# A nanobody against a DUF2958 protein from Bacteroides uniformis

The starting design is a nanobody that lays its CDR2 and CDR3 across strands, loops and a helical stretch of its target, a DUF2958 domain-containing protein from Bacteroides uniformis. All structures and outcomes here come from computational prediction, and none has been tested experimentally.

The target sequence, which may be one domain of the protein: MCRLMTTQLAEALEGYPLYSQDGKGKEAVCRAVFALGPVRWFILEGNREDDDVILFGIVVGLMEDEYGYISLNELSDVELDLSAQGIGKLQVRQQ

The starting nanobody: QVQLVESGGGLVQAGGSLRLSCAVSGRTISKYAVGWFRQAPGKEREFVATIIVSYGLTLYADSVKGRFTISRDTAKNMVFLQMNSLKIEDTALYYCAVKDNAGGFGLRDPEEYDYWGQGTQVTVSS

Structure prediction before any mutation:
């Protein structure tokens, strides 16, 4: 189980399985937000699937805003390497 | 039409280094993810590393962390894989691939990559 899988996240996803907010558009309820630098993952829905959690949400702060499915395990391992700037490697945090 | 061409493979002794290059034509890589995968004979294609090009976010397979470094040169429309401390187990055909949905899941998942190169062989000897 990865570092981003907390009881807080599990509770936020209760009642919001994948597809549960289909058709809501702008009225979909954001259940969690993850961030790394200016990039934000706004999470709408999620299912536990074996040893991972598959989320659905929108990614903002890359070149284009995109809806998509997100692996929590992958998200927890994504890095921004600022070692050349003397800072080190940054990882995604829940906000 | 998108084309990906890998280069830089070869024969190297264990403990040695190689640098692979992926040249992408037909689209600018800046808004995509570009990943490296490898396949040894008789095995399934395995994730190695990927970079979300726009912001330089990286993801590595556990087996290569600390030994391999993925990087990009957006001006040349290229992605690189620096492979250090090579092991016999790293022997494989290495492919680069482009994923259109850079923010979506499946960064480790070959089925989620839309365009593929033909591969470059890396052979590590003892």
């Amino acid at each position: 189980m990865c570092r981003l899988m907390t009881t807080q996240l599990a509770e936020a996803l209760e009642g919001y399985p994948l597809y549960s907010q289909d058709g809501k558009g702008k009225e979909a309820v954001c259940r969690a937000v993850f961030a790394l630098g200016p990039v934000r993952w706004f999470i709408l829905e999620g299912n536990r699937e074996d040893d991972d959690v598959i989320l659905f949400g929108i990614v903002v702060g890359l070149m284009e805003d995109e809806y998509g499915y997100i692996s929590l395990n992958e998200l927890s391992d994504v890095e921004l390497d600022l070692s050349a700037q003397g800072i080190g490697k940054l990882q995604v945090r829940q906000q | 039409q998108v084309q990906l061409v890998e280069s830089g493979g070869g024969l190297v002794q264990a403990g040695g280094s190689l640098r692979l290059s992926c040249a992408v034509s037909g689209r600018t890589i800046s808004k995509y993810a570009v990943g490296w995968f490898r396949q040894a004979p008789g095995k399934e294609r395995e994730f190695v590393a990927t970079i979300i090009v726009s912001y330089g976010l990286t993801l590595y397979a556990d087996s290569v962390k600390g030994r391999f470094t993925i990087s990009r040169d957006t001006a040349k429309n290229m992605v690189f894989l620096q492979m250090n401390s090579l092991k016999i187990e790293d022997t494989a055909l290495y492919y680069c691939a482009v994923k259109d949905n850079a923010g979506g899941f499946g960064l480790r998942d070959p089925e989620e990559y839309d365009y593929w190169g033909q591969g470059t062989q890396v052979t590590v000897s003892s």

Residues are numbered sequentially along each chain, without an antibody numbering scheme.

In CDR2, the binder's Tyr55 and Leu57 cover a hydrophobic patch made of target Leu36, Pro38, Val39, Val78 and Leu80. Binder Thr58 pairs its backbone with that of target Glu79, and binder Leu59 lies against target Glu74, Asp77 and Val78. The target loop from Leu62 to Glu64 meets the binder's Ile52 and Ser54, along with Lys31 from CDR1.

In CDR3, Phe105 runs along the target strand from Tyr69 to Ser71. The backbones of binder Gly106, Leu107 and Arg108 hydrogen-bond to Glu74 on the target helix, and the arginine forms a salt bridge with target Asp77.

## The acidic helix and the backbone pairings

Trial 1 combines S54D in CDR2 with R108H in CDR3, and the pair is predicted to impair binding. His108 still hydrogen-bonds to target Glu74, but this shorter, mostly neutral side chain loses the salt bridge to Asp77. Asp54 only grazes target Met63, where the serine rests against it. Elsewhere, the salt bridge from binder Lys31 to target Glu64 disappears, and binder Phe105 shifts its contacts. Both replacements make the binder more negative opposite an acidic surface, a plausible cost, although their effects cannot be separated.

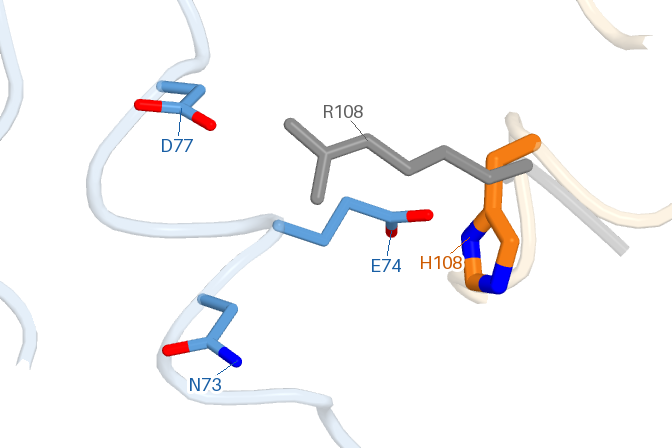
R108H beside target Asn73, Glu74 and Asp77, with the old side chain in gray, the new one in orange and the target's residues in blue. Dashes in these pictures mark polar contacts in a single prediction; only those that persist from model to model count as bonds in the text.

Trial 2, T58H in CDR2, is disfavored by the calculation relative to the starting design, which remains the running best. The histidine keeps the backbone pairing with target Glu79, adds a further hydrogen bond to it, and lies against Glu79, Leu80 and Asp81. These added contacts do not explain the poorer result.

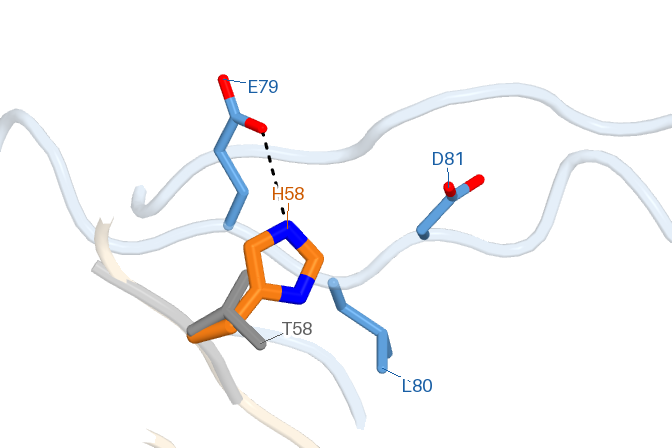
T58H with target Glu79, Leu80 and Asp81.

Trial 3 brings T58A+F105I, which leaves predicted binding about where it was. Ala58 preserves the hydrogen bond to target Glu79, and Ile105 the one to target Tyr69, as both are made by the main chain. The isoleucine still touches target Tyr69 and Ser71 but gives up Ile70, while binder Tyr60 comes against target Glu79. The backbone pairings may matter more here than the original side chains, though the two replacements could also offset each other. Neither is carried forward.

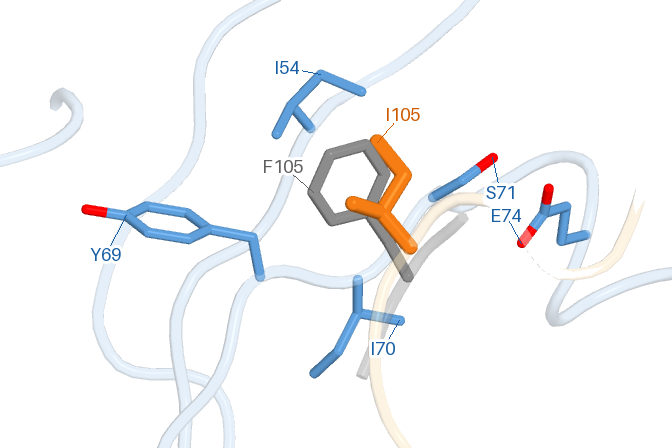
F105I among target Ile54, Tyr69, Ile70, Ser71 and Glu74.

## CDR2 and the hydrophobic patch

In trial 4, the CDR2 replacement L59S is predicted to impair binding severely. The leucine covers target Val78 and lies alongside Glu74 and Asp77. With serine there, the nanobody cannot be placed reliably on the target, so there are no new contacts to read. A small polar side chain probably leaves uncovered the surface that the leucine buries.

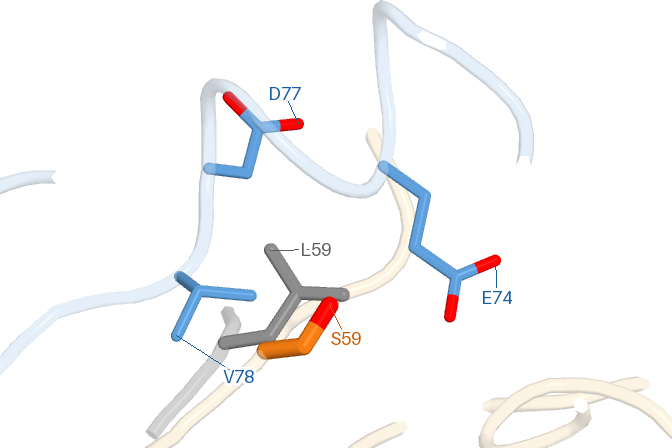
L59S at the site formed by target Glu74, Asp77 and Val78.

Trial 5 tests T58W, and the calculation strongly disfavors it. The threonine's backbone pairs with target Glu79, whereas the tryptophan variant yields no trustworthy complex. Alanine is tolerated here as part of a pair, histidine does worse and tryptophan far worse. That order suggests that bulky rings are hard to accommodate where the two backbones come together.

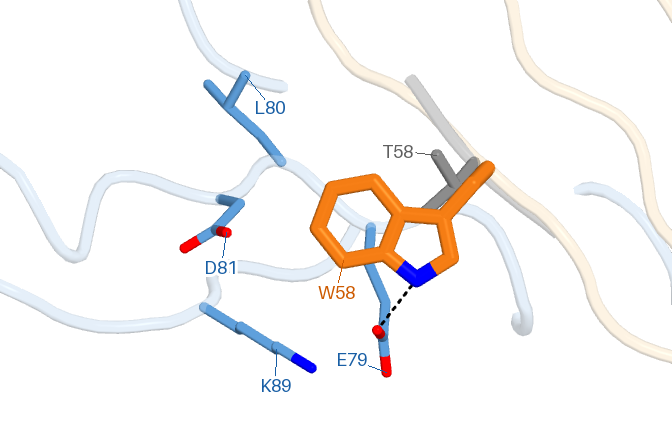
T58W with target Glu79, Leu80, Asp81 and Lys89.

Trial 6, L57N, comes with a large predicted loss of binding. Binder Leu57 nestles among target Leu36, Val78 and Leu80, and with asparagine the binding geometry becomes uncertain. The two side chains are similar in size, so polarity is the likely problem: an amide would have to shed water in a pocket whose side chains offer no hydrogen bonds in return.

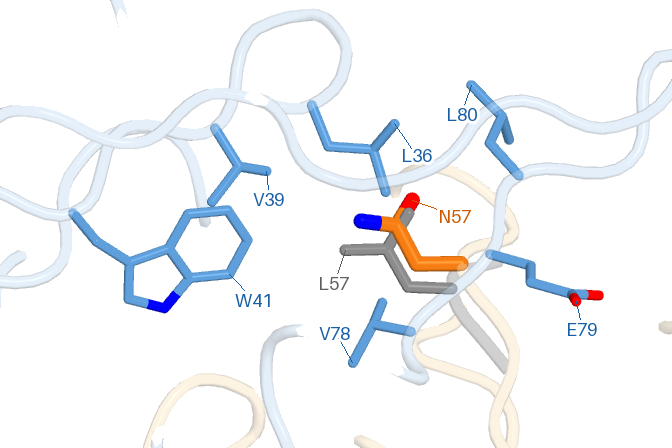
L57N with target Leu36, Val39, Trp41, Val78, Glu79 and Leu80.

Trial 7 spans CDR1 and CDR2 with S30I+L57M, and the calculation finds little to choose between it and the running best. Met57 keeps the leucine's partners and also reaches target Val39. Ile30 settles against target Met63, which the serine hardly reaches, and binder Tyr55 gains a hydrogen bond to the backbone of target Gly61 and a contact with Leu62. The result fits a pocket that accepts more than one aliphatic side chain, but the extra contacts bring no net benefit and the pair is not kept.

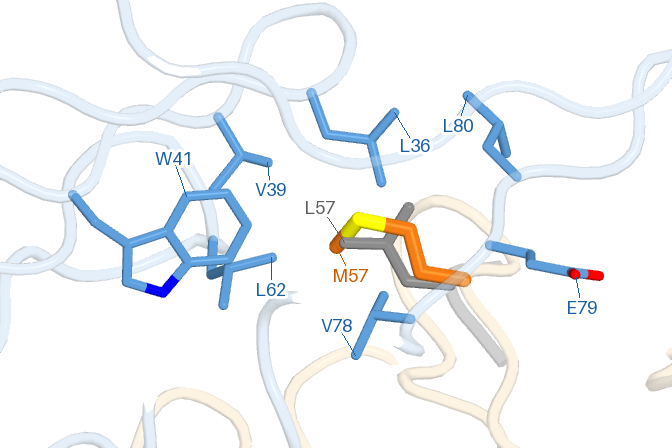
L57M with target Leu36, Val39, Trp41, Leu62, Val78, Glu79 and Leu80.

Trial 8, Y55D+L57Y, is heavily disfavored by the calculation. In the running best, Tyr55 covers target Pro38, Val39 and Leu80, with Leu57 in the adjoining pocket. The variant has no dependable placement. A carboxylate on this nonpolar surface could be costly, as could a rigid ring in the leucine's space, and the trial does not tell us which matters more.

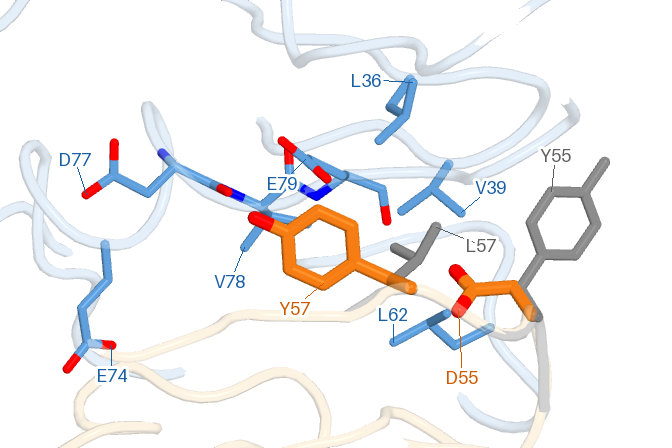
Y55D+L57Y laid onto the earlier design's pose, with target Leu36, Val39, Leu62, Glu74, Asp77, Val78 and Glu79.

## CDR1 beside target Met63

Trial 9 makes the single replacement S30R, with essentially no effect on predicted binding. The arginine is long enough to lie against target Met63, which the serine only brushes. Isoleucine makes the same contact in trial 7, also without a gain, so this peripheral position seems to contribute little. Ser30 stays.

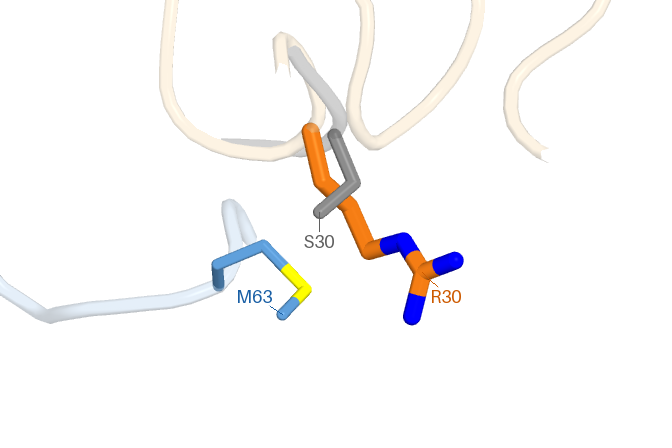
S30R next to target Met63.

## The helix and the strand around target Tyr69

Trial 10 changes CDR2 and CDR3 together through L59W+G106K, which is predicted to impair binding. Trp59 retains the leucine's contacts and adds a hydrogen bond to the backbone of target Glu74. Lys106 lies against target Tyr69 and Ser71, but the glycine's backbone hydrogen bond to Glu74 is gone. Among the shifts further away, binder Lys31 loses its salt bridge to target Glu64 and binder Ser54 leaves target Met63. The added bulk may reseat the nanobody slightly, but the loss cannot be assigned to either replacement alone.

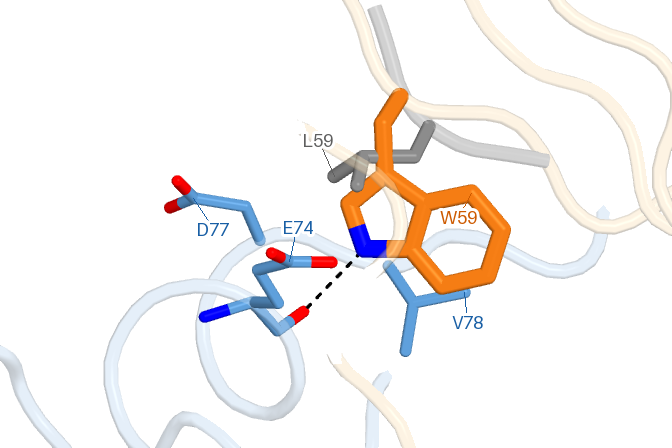
L59W with target Glu74, Asp77 and Val78.

Trial 11, G104T in CDR3, is favored by the calculation. The glycine makes only glancing contact with target Tyr69, whereas the threonine sits against target Gly68. A glycine in a strand leaves room above the backbone, and a compact, branched side chain plausibly fills it. Threonine may also restrict the motion of the loop. The design carrying G104T becomes the running best.

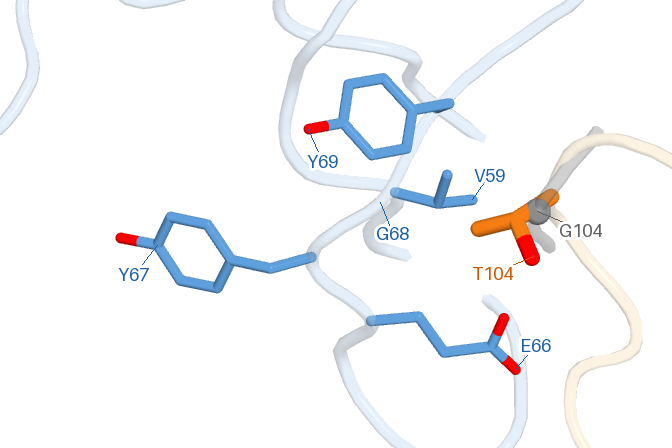
G104T with target Val59, Glu66, Tyr67, Gly68 and Tyr69.

## The tips of CDR2 and CDR3

Trial 12 adds S54Y+Y55L to the running best, and binding is predicted to improve. Where Ser54 touches only target Met63, Tyr54 spreads across both Leu62 and Met63. Tyr55, which in the running best contacts target Pro38 and Leu62, gives way to a leucine that keeps the Pro38 contact. In effect the aromatic ring moves one position along CDR2, perhaps covering the target's hydrophobic loop better while position 55 stays nonpolar. The credit belongs to the pair, and both replacements join G104T.

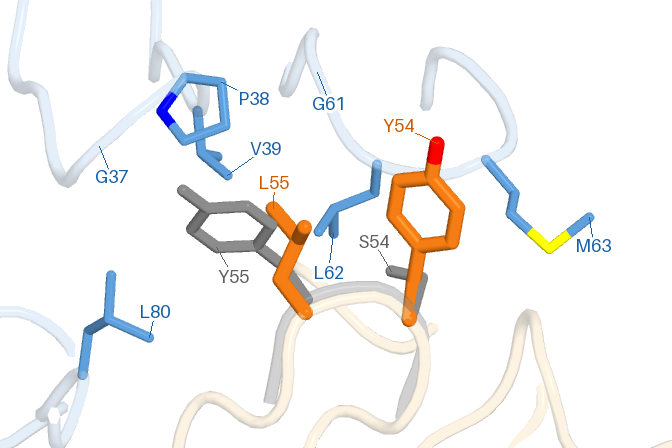
S54Y+Y55L with target Gly37, Pro38, Val39, Gly61, Leu62, Met63 and Leu80.

With L107F in CDR3, trial 13 comes out about level with the running best. The backbone hydrogen bond to target Glu74 survives, the new ring leans on that glutamate, and Lys65 in the binder's framework gains a salt bridge with target Asp77. Since these additions bring no predicted advantage, position 107 probably contributes mainly through its backbone. The leucine is retained.

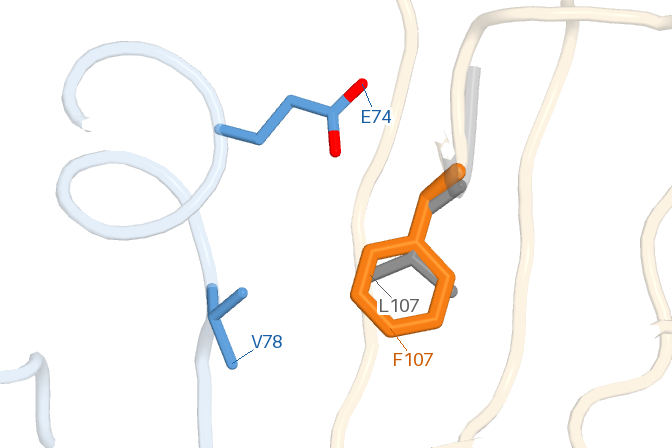
L107F beside target Glu74 and Val78.

Trial 14 introduces G56D in CDR2, a replacement predicted to impair binding. Glycine and aspartate alike only skim target Glu79 and Leu80, so direct contacts offer no explanation. The turn may need a backbone conformation that comes easily to glycine, or the new charge may be repelled by the acidic target surface.

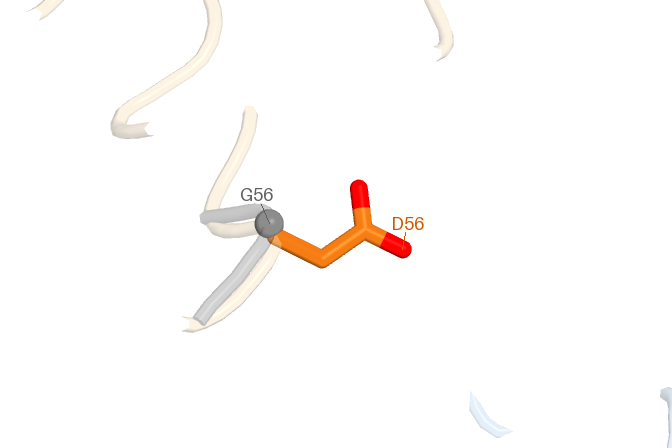
G56D, with no target residue near enough to be drawn.

## CDR3 beside target Ser71

In trial 15 the replacement is G106L, and the calculation favors it. The glycine's backbone hydrogen bond to target Glu74 is exchanged for a leucine contact with target Ser71, and the neighbors adjust. Binder Thr104 leaves target Gly68 and hydrogen-bonds to the backbone of Tyr69. The side chain of binder Phe105 trades target Tyr69 for Trp41, while binder Gly103 loses its hydrogen bond to that tryptophan. In CDR2, Leu55 picks up target Leu62.

The gain may therefore come from a better seating of the loop as much as from the leucine's own contact. Lysine also reaches Ser71 in trial 10, but it is charged and arrives with L59W in an earlier design, so the two trials are not directly comparable. G106L is carried into the running best.

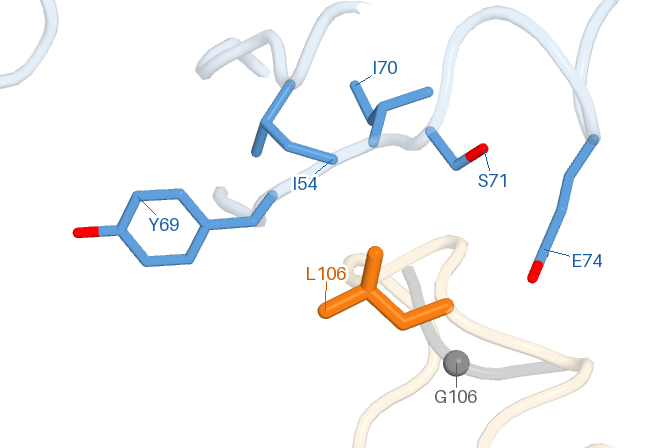
G106L with target Ile54, Tyr69, Ile70, Ser71 and Glu74.

Trial 16 swaps that leucine for its isomer, L106I, and predicted binding is about the same. The isoleucine leans on target Tyr69 instead of Ser71. Either aliphatic shape seems to serve, which argues against a precise fit to Ser71 as the requirement. Leu106 remains.

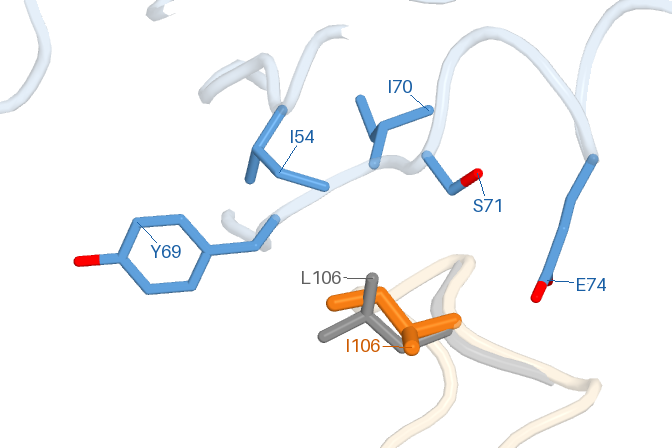
L106I with target Ile54, Tyr69, Ile70, Ser71 and Glu74.

## The interface as a whole

The overall best design is the one from trial 15, carrying S54Y+Y55L+G104T+G106L. The calculation favors it over the starting design by a wide margin and models its interface with confidence.

Its sequence: QVQLVESGGGLVQAGGSLRLSCAVSGRTISKYAVGWFRQAPGKEREFVATIIVYLGLTLYADSVKGRFTISRDTAKNMVFLQMNSLKIEDTALYYCAVKDNAGTFLLRDPEEYDYWGQGTQVTVSS

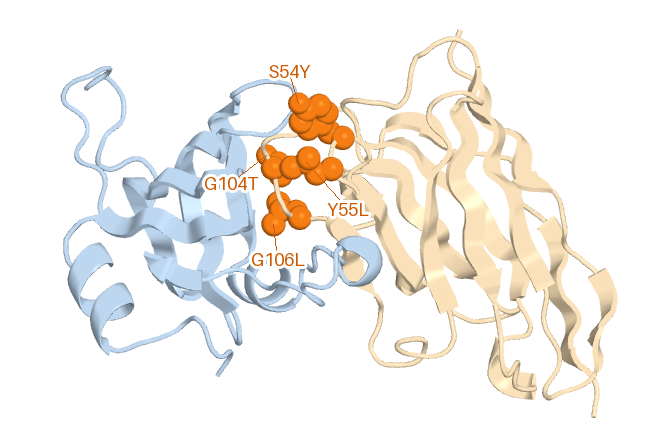
The whole final complex, with the target in pale blue, the binder in pale orange and the side chains changed by S54Y+Y55L+G104T+G106L as orange spheres.

The predictions favor a binder that keeps hydrophobic side chains at positions 57 and 59, over target Leu36, Val78 and Leu80 and the adjoining helix. Leucine suits both, methionine appears acceptable at 57, and the small polar replacements tried at either are very costly. At the tip of CDR2, the preferred combination is an aromatic ring at 54 and leucine at 55, covering target Pro38, Leu62 and Met63, followed by glycine at 56.

In CDR3, the predictions prefer threonine at 104 and a branched aliphatic residue at 106 to the original glycines, with a hydrophobic residue at 105 between them. Backbone hydrogen bonds run from binder positions 58, 105 and 107 to target Glu79, Tyr69 and Glu74, respectively, and position 58 is best kept small and free of rings. Binder Lys31 and Arg108 complement target Glu64 and Asp77, although neither is tested alone. Aspartate at positions 54 to 56 is best avoided: every variant carrying one is disfavored, though only G56D isolates the effect. Extra side-chain contact at positions 30 and 107 brings no predicted gain in binding.